Swapping side chains on a minibinder for integration host factor subunit alpha

The binder covers a broad surface of bacterial integration host factor subunit alpha, made of hydrophobic helix faces, exposed strand edges and a scattering of charged side chains. The binder has 69 residues, with helices that lie across this surface and strands that pair with the target's own.

Target sequence: MAITKADIVQTVRQRLNLSKEESADVVESVFELIRSQLEGGEPVKISGFGNFTTRKKNPRKGRNPKTGEKAEISARRVVTFKASHIFLDRVNKGQG

Starting binder: QLIFDENSKDLSKKQKEAMKVLTDLFVETLRKNGVKLIKGTIEIDPNVGESGFIIMLKVFDEFLKESNQ

In silico complex, binder last:
């Protein structure tokens, strides 16, 4: 089962008593902050949830499959998420 | 470094509150699905410029896969 963006916005609207527009705006701003930090290689720490960190993977030589030209596949970032103990405990509590 | 907590100066109060609501929703949804988290670490290889929402969904999906094994 998936959580949708609409589900998130509606939940924020209800629990924070915001307008639909205010809720959508704040949710989008949070997601944009996360995106921009991780794209820039900076970690994101979310209290009670977990930590996102990045690391570079080594660049390697490649070839453009459409043109055949040699190209360097640039260094890319992979994201590691580590759940906080608080988050793990909350999810697992009472489930045996 | 971006920190979502009560003392962050990088975030508005509404942003901090919204993130807390999102965290609560994730916990509640995982519990409703009977998920137990065994691993606390997930590695994601996102596309360049991929939205924060999609990154978080990939984390959520990995948690669901872990539970089903």
């Amino acid at each position: 089962m998936a959580i949708t963006k609409a589900d998130i916005v509606q939940t924020v609207r209800q629990r924070l008593n915001l307008s639909k527009e205010e809720s959508a705006d704040v949710v989008e701003s949070v997601f944009e902050l996360i995106r921009s930090q991780l794209e820039g290689g900076e970690p994101v720490k979310i209290s009670g949830f977990g930590n996102f960190t990045t690391r570079k993977k080594n660049p390697r030589k490649g070839r453009n499959p459409k043109t055949g030209e040699k190209a360097e596949i640039s260094a890319r970032r992979v994201v590691t998420f580590k759940a906080s103990h608080i988050f793990l405990d909350r999810v697992n509590k009472g489930q045996g | 470094q971006l920190i979502f907590d009560e003392n962050s100066k990088d975030l508005s109060k509404k942003q901090k509150e919204a993130m807390k609501v999102l965290t609560d929703l994730f916990v509640e949804t995982l519990r409703k699905n009977g998920v137990k988290l065994i691993k606390g670490t997930i590695e994601i290889d996102p596309n360049v410029g991929e939205s924060g929402f999609i990154i978080m969904l990939k984390v959520f999906d990995e948690f669901l896969k872990e539970s089903n094994q």

All structures here are models, and every binding outcome is predicted from them, not measured. Each trial makes one or more swaps in the template, meaning the best binder so far.

Problem 1. Binder D45, in the second strand, forms a salt bridge with target R76 and touches V78. What does D45H do?

Solution. Predicted affinity is about the same, so the template stays. Histidine keeps the V78 contact but loses the salt bridge, which suggests that this charge pair is dispensable.

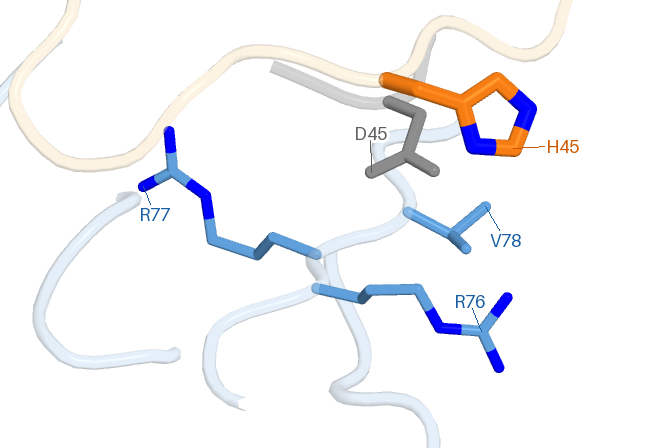
D45H near target R76, R77 and V78, with the old side chain gray, the new one orange and target residues blue. Dashes in these pictures mark polar contacts in a single prediction; only those that persist from model to model count as bonds in the text.

Problem 2. Binder loop residue K36 touches target Q95 and G96 and hydrogen-bonds to their backbone. What follows from K36R together with D45N, which removes the charge facing R76?

Solution. The pair is computed to be neutral and is dropped. Arginine touches Q95 without those hydrogen bonds, and asparagine only grazes target R77 and V78. Such polar links may add little because water competes for them.

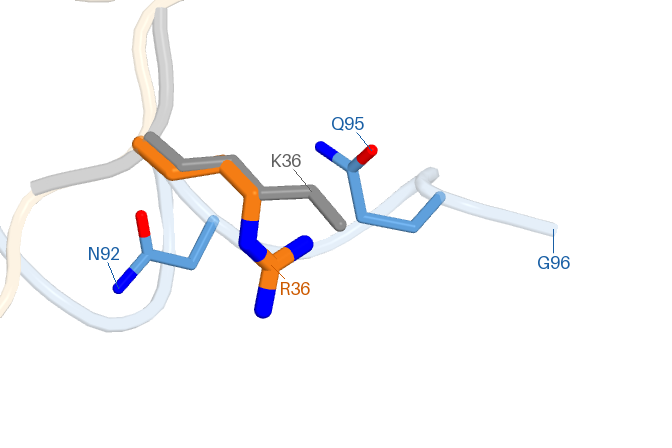
K36R beside target N92, Q95 and G96.

Problem 3. In the binder's first helix, Q15 touches target V26 and V30 and hydrogen-bonds to S29, while L22 meets I8 and F31. How do Q15Y and L22I fare?

Solution. Predicted binding hardly moves, and the template stands. Tyrosine loses the hydrogen bond but spreads over target V26, S29, V30 and L33, and isoleucine keeps leucine's partners. Small losses elsewhere may offset the wider contact.

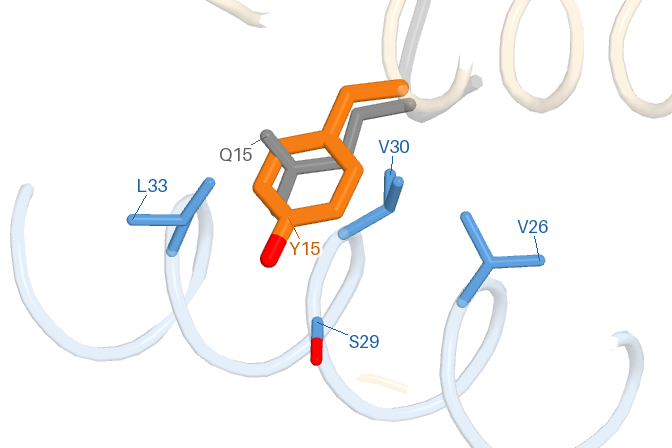
Q15Y against target V26, S29, V30 and L33.

Problem 4. Binder I3, in the first strand, grazes target K45, and F60, in the second helix, rests against the target's own I3. What happens with I3P and F60E?

Solution. The pair is predicted to destabilize the complex greatly and is discarded. Glutamate finds no lasting partner, proline only brushes target Q37, and binder Q1 and L2 lose packing contacts. Proline may distort the strand, and a charge probably suits the hydrophobic site poorly, but the two effects cannot be separated.

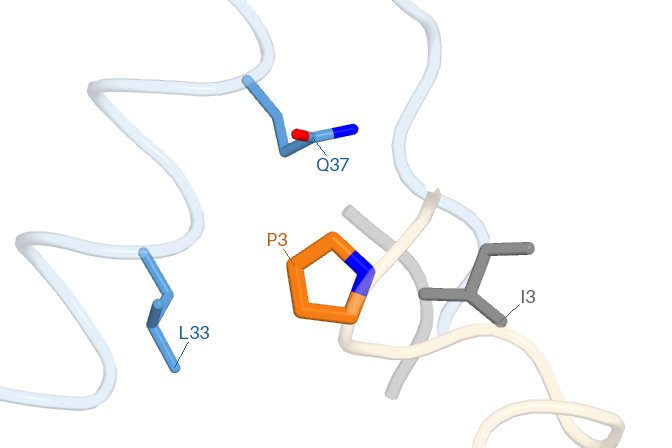
I3P near target L33 and Q37, with the old binder laid onto the new pose.

Problem 5. Binder loop residue E50 just reaches target R35, as binder I3 does K45. What comes of I3L with E50Y?

Solution. Predicted affinity stays level, and neither swap is kept. Leucine settles against target K45, while tyrosine meets L38, E39, R77 and V79 and hydrogen-bonds to the R77 backbone. Binder P46 and I55 lose their contacts with V79 and L38, so the ring may just replace existing packing.

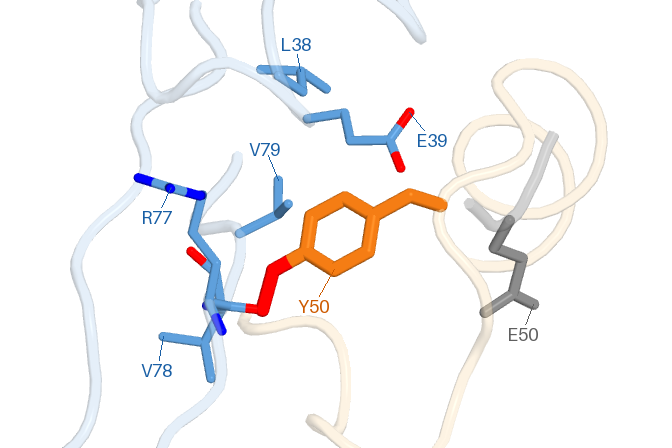
E50Y among target L38, E39, R77, V78 and V79.

Problem 6. Binder F4, in the first strand, nestles among target V30, I34, V44 and I46, and its backbone pairs with K45 and S47. What is the effect of F4M?

Solution. The swap is predicted to leave binding much as it is, and F4 remains. Methionine preserves the backbone pairing and touches target L33, I34 and I46. A flexible hydrophobic chain can apparently stand in for the ring.

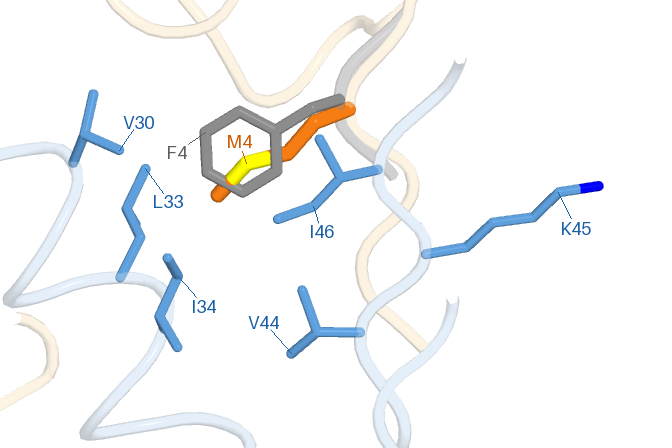
F4M with target V30, L33, I34, V44, K45 and I46.

Problem 7. Binder G34, in the loop after the first helix, makes glancing contact with target Q95. What does G34T change?

Solution. The complex is predicted to be about as stable, so glycine stays. Threonine also only skims target Q95, and binder K36 loses its hydrogen bond to that residue. The added side chain seems to have little to grip.

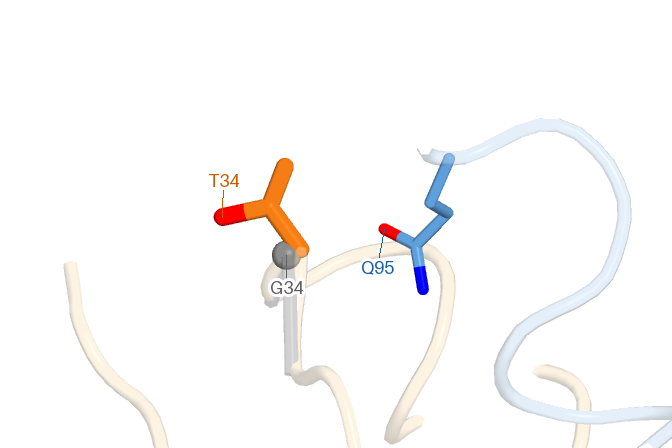
G34T beside target Q95.

Problem 8. Binder R31, late in the first helix, touches target V91 and hydrogen-bonds to the backbone of R90, V91 and K93. How does R31Q compare?

Solution. It is computed to be neutral and is not adopted. Glutamine retains the bond to target R90 and touches V91 and G94, while the neighboring binder loop rearranges its hydrogen bonds. A positive charge appears unnecessary here.

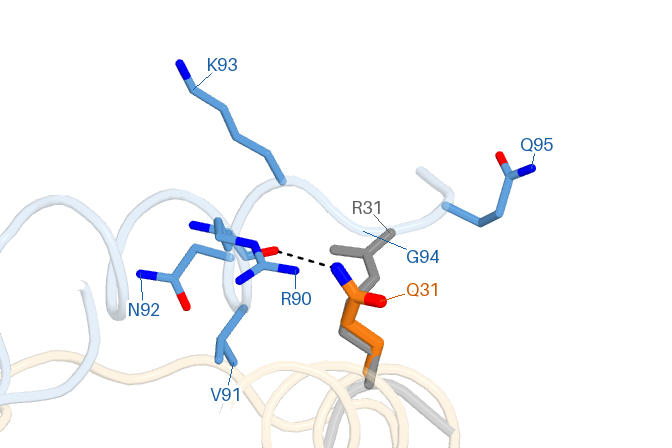
R31Q alongside target R90 through Q95.

Problem 9. In the binder's first helix, E17 touches target L16, and V21 sits among T11, V12, R15 and L16. What results from E17K with V21G?

Solution. Predicted affinity is essentially unchanged, as is the template. Lysine still touches target L16, but glycine gives up most of valine's packing. Binder D24 gains a salt bridge with target R15, which may compensate.

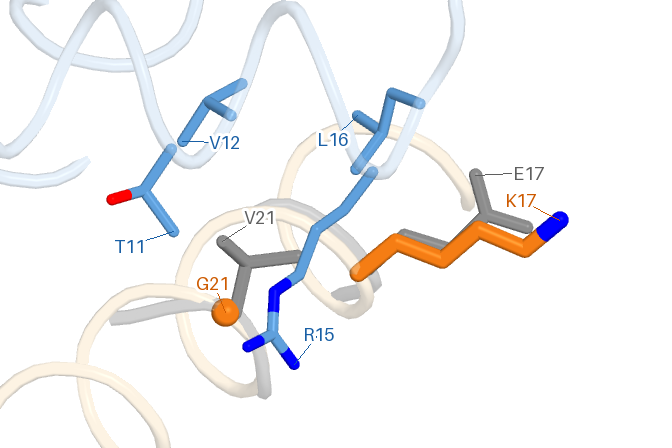
V21G and E17K facing target T11, V12, R15 and L16.

Problem 10. In the binder's second strand, I42 pairs its backbone with target F81, and P46 touches V79. What do I42F and P46K do?

Solution. Together they are predicted to improve binding, and both enter the template. Phenylalanine adds packing against target F81. Lysine touches L38, forms a salt bridge with E39 and pairs its backbone with R77. Unlike proline, lysine has a backbone NH to donate, which may extend the strand pairing, though neither swap is tested alone.

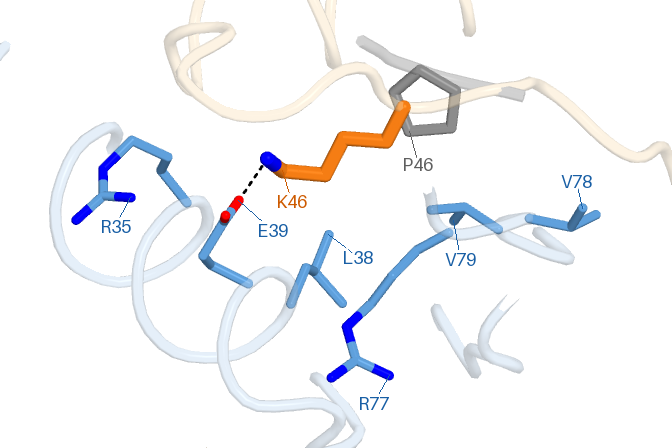
P46K near target R35, L38, E39, R77, V78 and V79.

Problem 11. Binder loop residue L37 lies against target F87, L88 and V91, with a backbone hydrogen bond to N92. What happens when L37I accompanies R31K, which replaces the arginine bonded to the target backbone?

Solution. The design is predicted to bind about as well, so neither swap carries forward. Isoleucine keeps leucine's partners, and lysine touches target V91 and Q95 without arginine's hydrogen bonds. As with R31Q, those bonds look expendable.

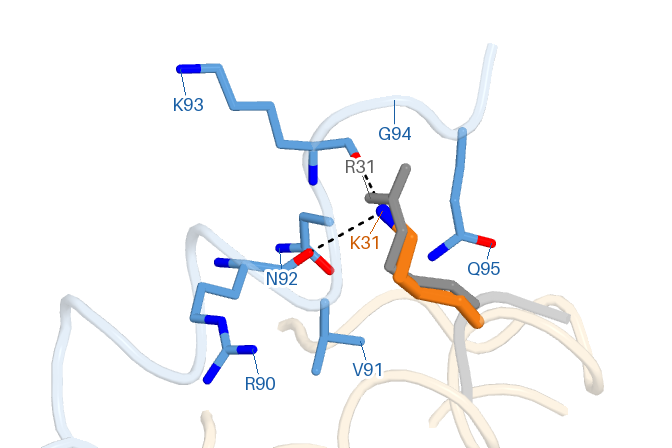
R31K alongside target R90 through Q95.

Problem 12. Binder V27, in the first helix, contacts target F87, R90 and V91. How does V27I fare?

Solution. Predicted affinity is higher, and I27 joins the template. The partners are the same, so the contacts alone do not explain the gain. Isoleucine's extra carbon may fill this largely hydrophobic patch more snugly.

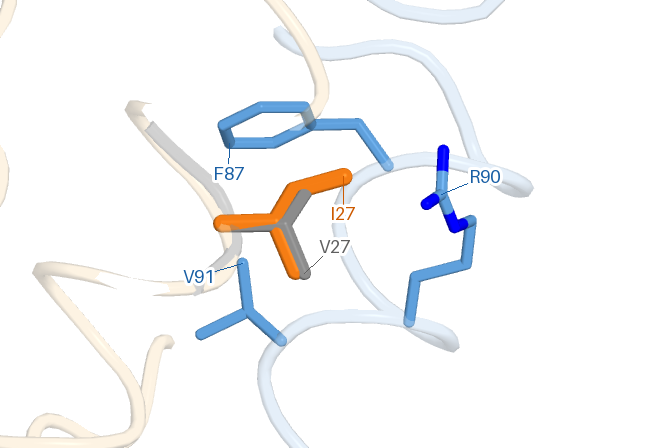
V27I against target F87, R90 and V91.

Problem 13. Binder G40, in the loop leading into the second strand, pairs its backbone with target A83. What follows from G40I?

Solution. The design is predicted to bind far worse, and glycine is retained. Isoleucine keeps the pairing and even adds contact with target L88, although binder F4 and E43 lose contact with target L33 and T80. A bulky, branched residue may strain a backbone shape that glycine adopts easily.

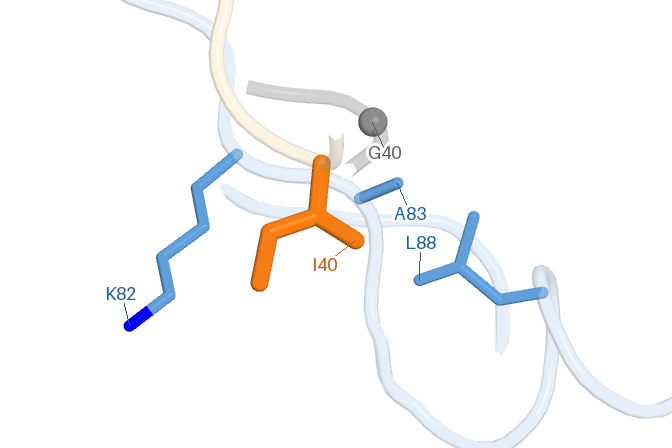
G40I near target K82, A83 and L88.

Problem 14. Binder L37 still rests against target F87, L88 and V91. What does L37I do by itself?

Solution. The swap is computed to be neutral, leaving the template as it is. Isoleucine keeps those contacts and the backbone bond to target N92, so the site seems to accept either hydrophobic shape.

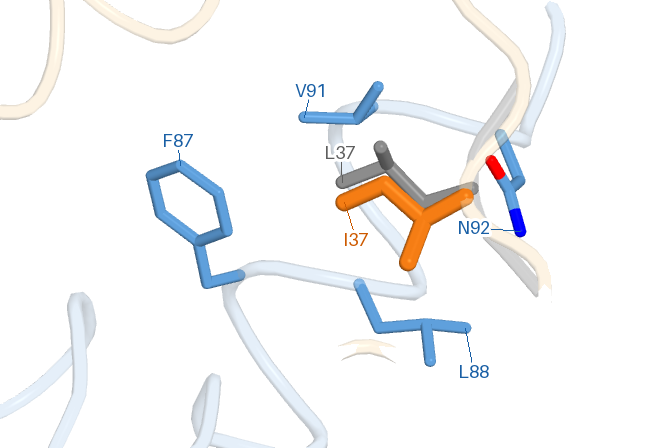
L37I with target F87, L88, V91 and N92.

Problem 15. Binder I44, in the second strand, touches target V79 and pairs with its backbone, while binder I3 skims K45. What comes of I3V with I44V?

Solution. The pair is predicted to impair binding and is set aside. V3 gains contact with target K45, while V44 keeps its backbone pairing but no longer packs against V79. The shorter side chain at 44 may leave a gap.

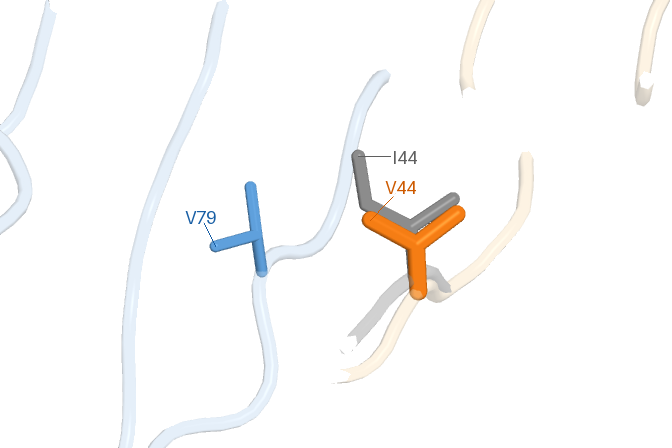
I44V opposite target V79.

Problem 16. Binder I3 grazes target K45, and L37 covers F87, L88 and V91. How does I3V fare alongside L37I?

Solution. Predicted affinity matches the template's fairly closely, and nothing is adopted. Valine touches target K45, and isoleucine keeps leucine's partners. Since L37I alone is also neutral, I3V appears harmless, which points to I44V as the likely cause of the loss in trial 15.

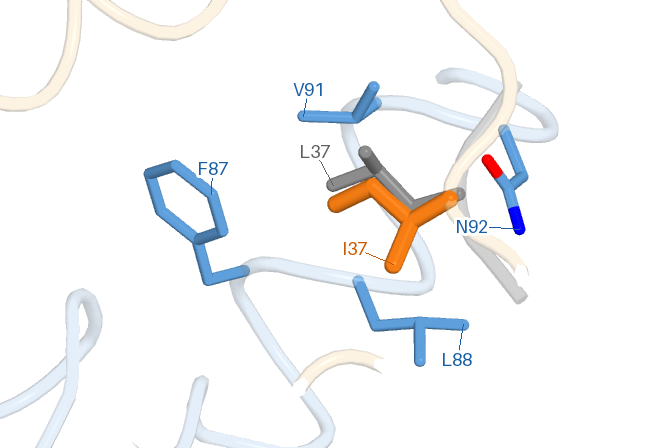
L37I, here combined with I3V, beside target F87, L88, V91 and N92.

Problem 17. Binder T23, in the first helix, touches target F49 and F87, and binder loop residue K39 brushes L88. What do T23V and K39V do?

Solution. The combination is computed to be unfavorable and is not kept. Both valines keep the old partners, but binder F26 loses contact with target F87, and binder R31 loses its hydrogen bond to V91. The helix may sit slightly differently, though the contacts do not show which swap is responsible.

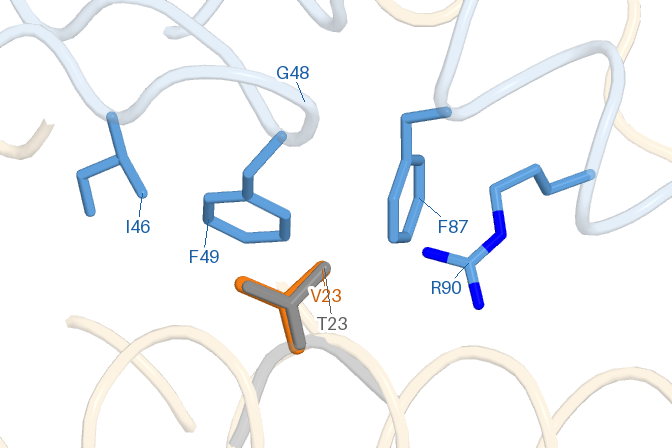
T23V near target I46, G48, F49, F87 and R90.

The best design is the template from trial 12. It carries V27I, I42F and P46K, and is predicted to bind far better than the starting binder.

Final binder: QLIFDENSKDLSKKQKEAMKVLTDLFIETLRKNGVKLIKGTFEIDKNVGESGFIIMLKVFDEFLKESNQ

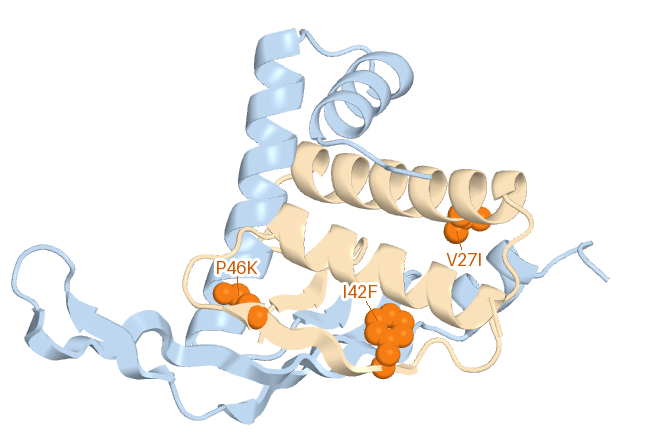
The final complex, with the target pale blue, the binder pale orange and side chains that differ from the start as orange spheres.

The predictions favor a binder that joins hydrophobic packing to backbone pairing along the target's strands. Isoleucine is preferred to valine at binder position 27, against target F87, R90 and V91. Along the second strand, the favored set is phenylalanine at 42 against target F81, isoleucine at 44 against V79, and lysine at 46, which reaches E39 and pairs with R77. Binder position 4 accepts phenylalanine or methionine near target I34 and I46, while 22 and 37 accept leucine or isoleucine. The polar contacts at binder positions 31, 36 and 45 appear more negotiable.

The models favor keeping glycine at binder position 40, where isoleucine is costly despite its added contact. They also argue against shortening I44, combining proline at 3 with glutamate at 60, and combining valines at 23 and 39.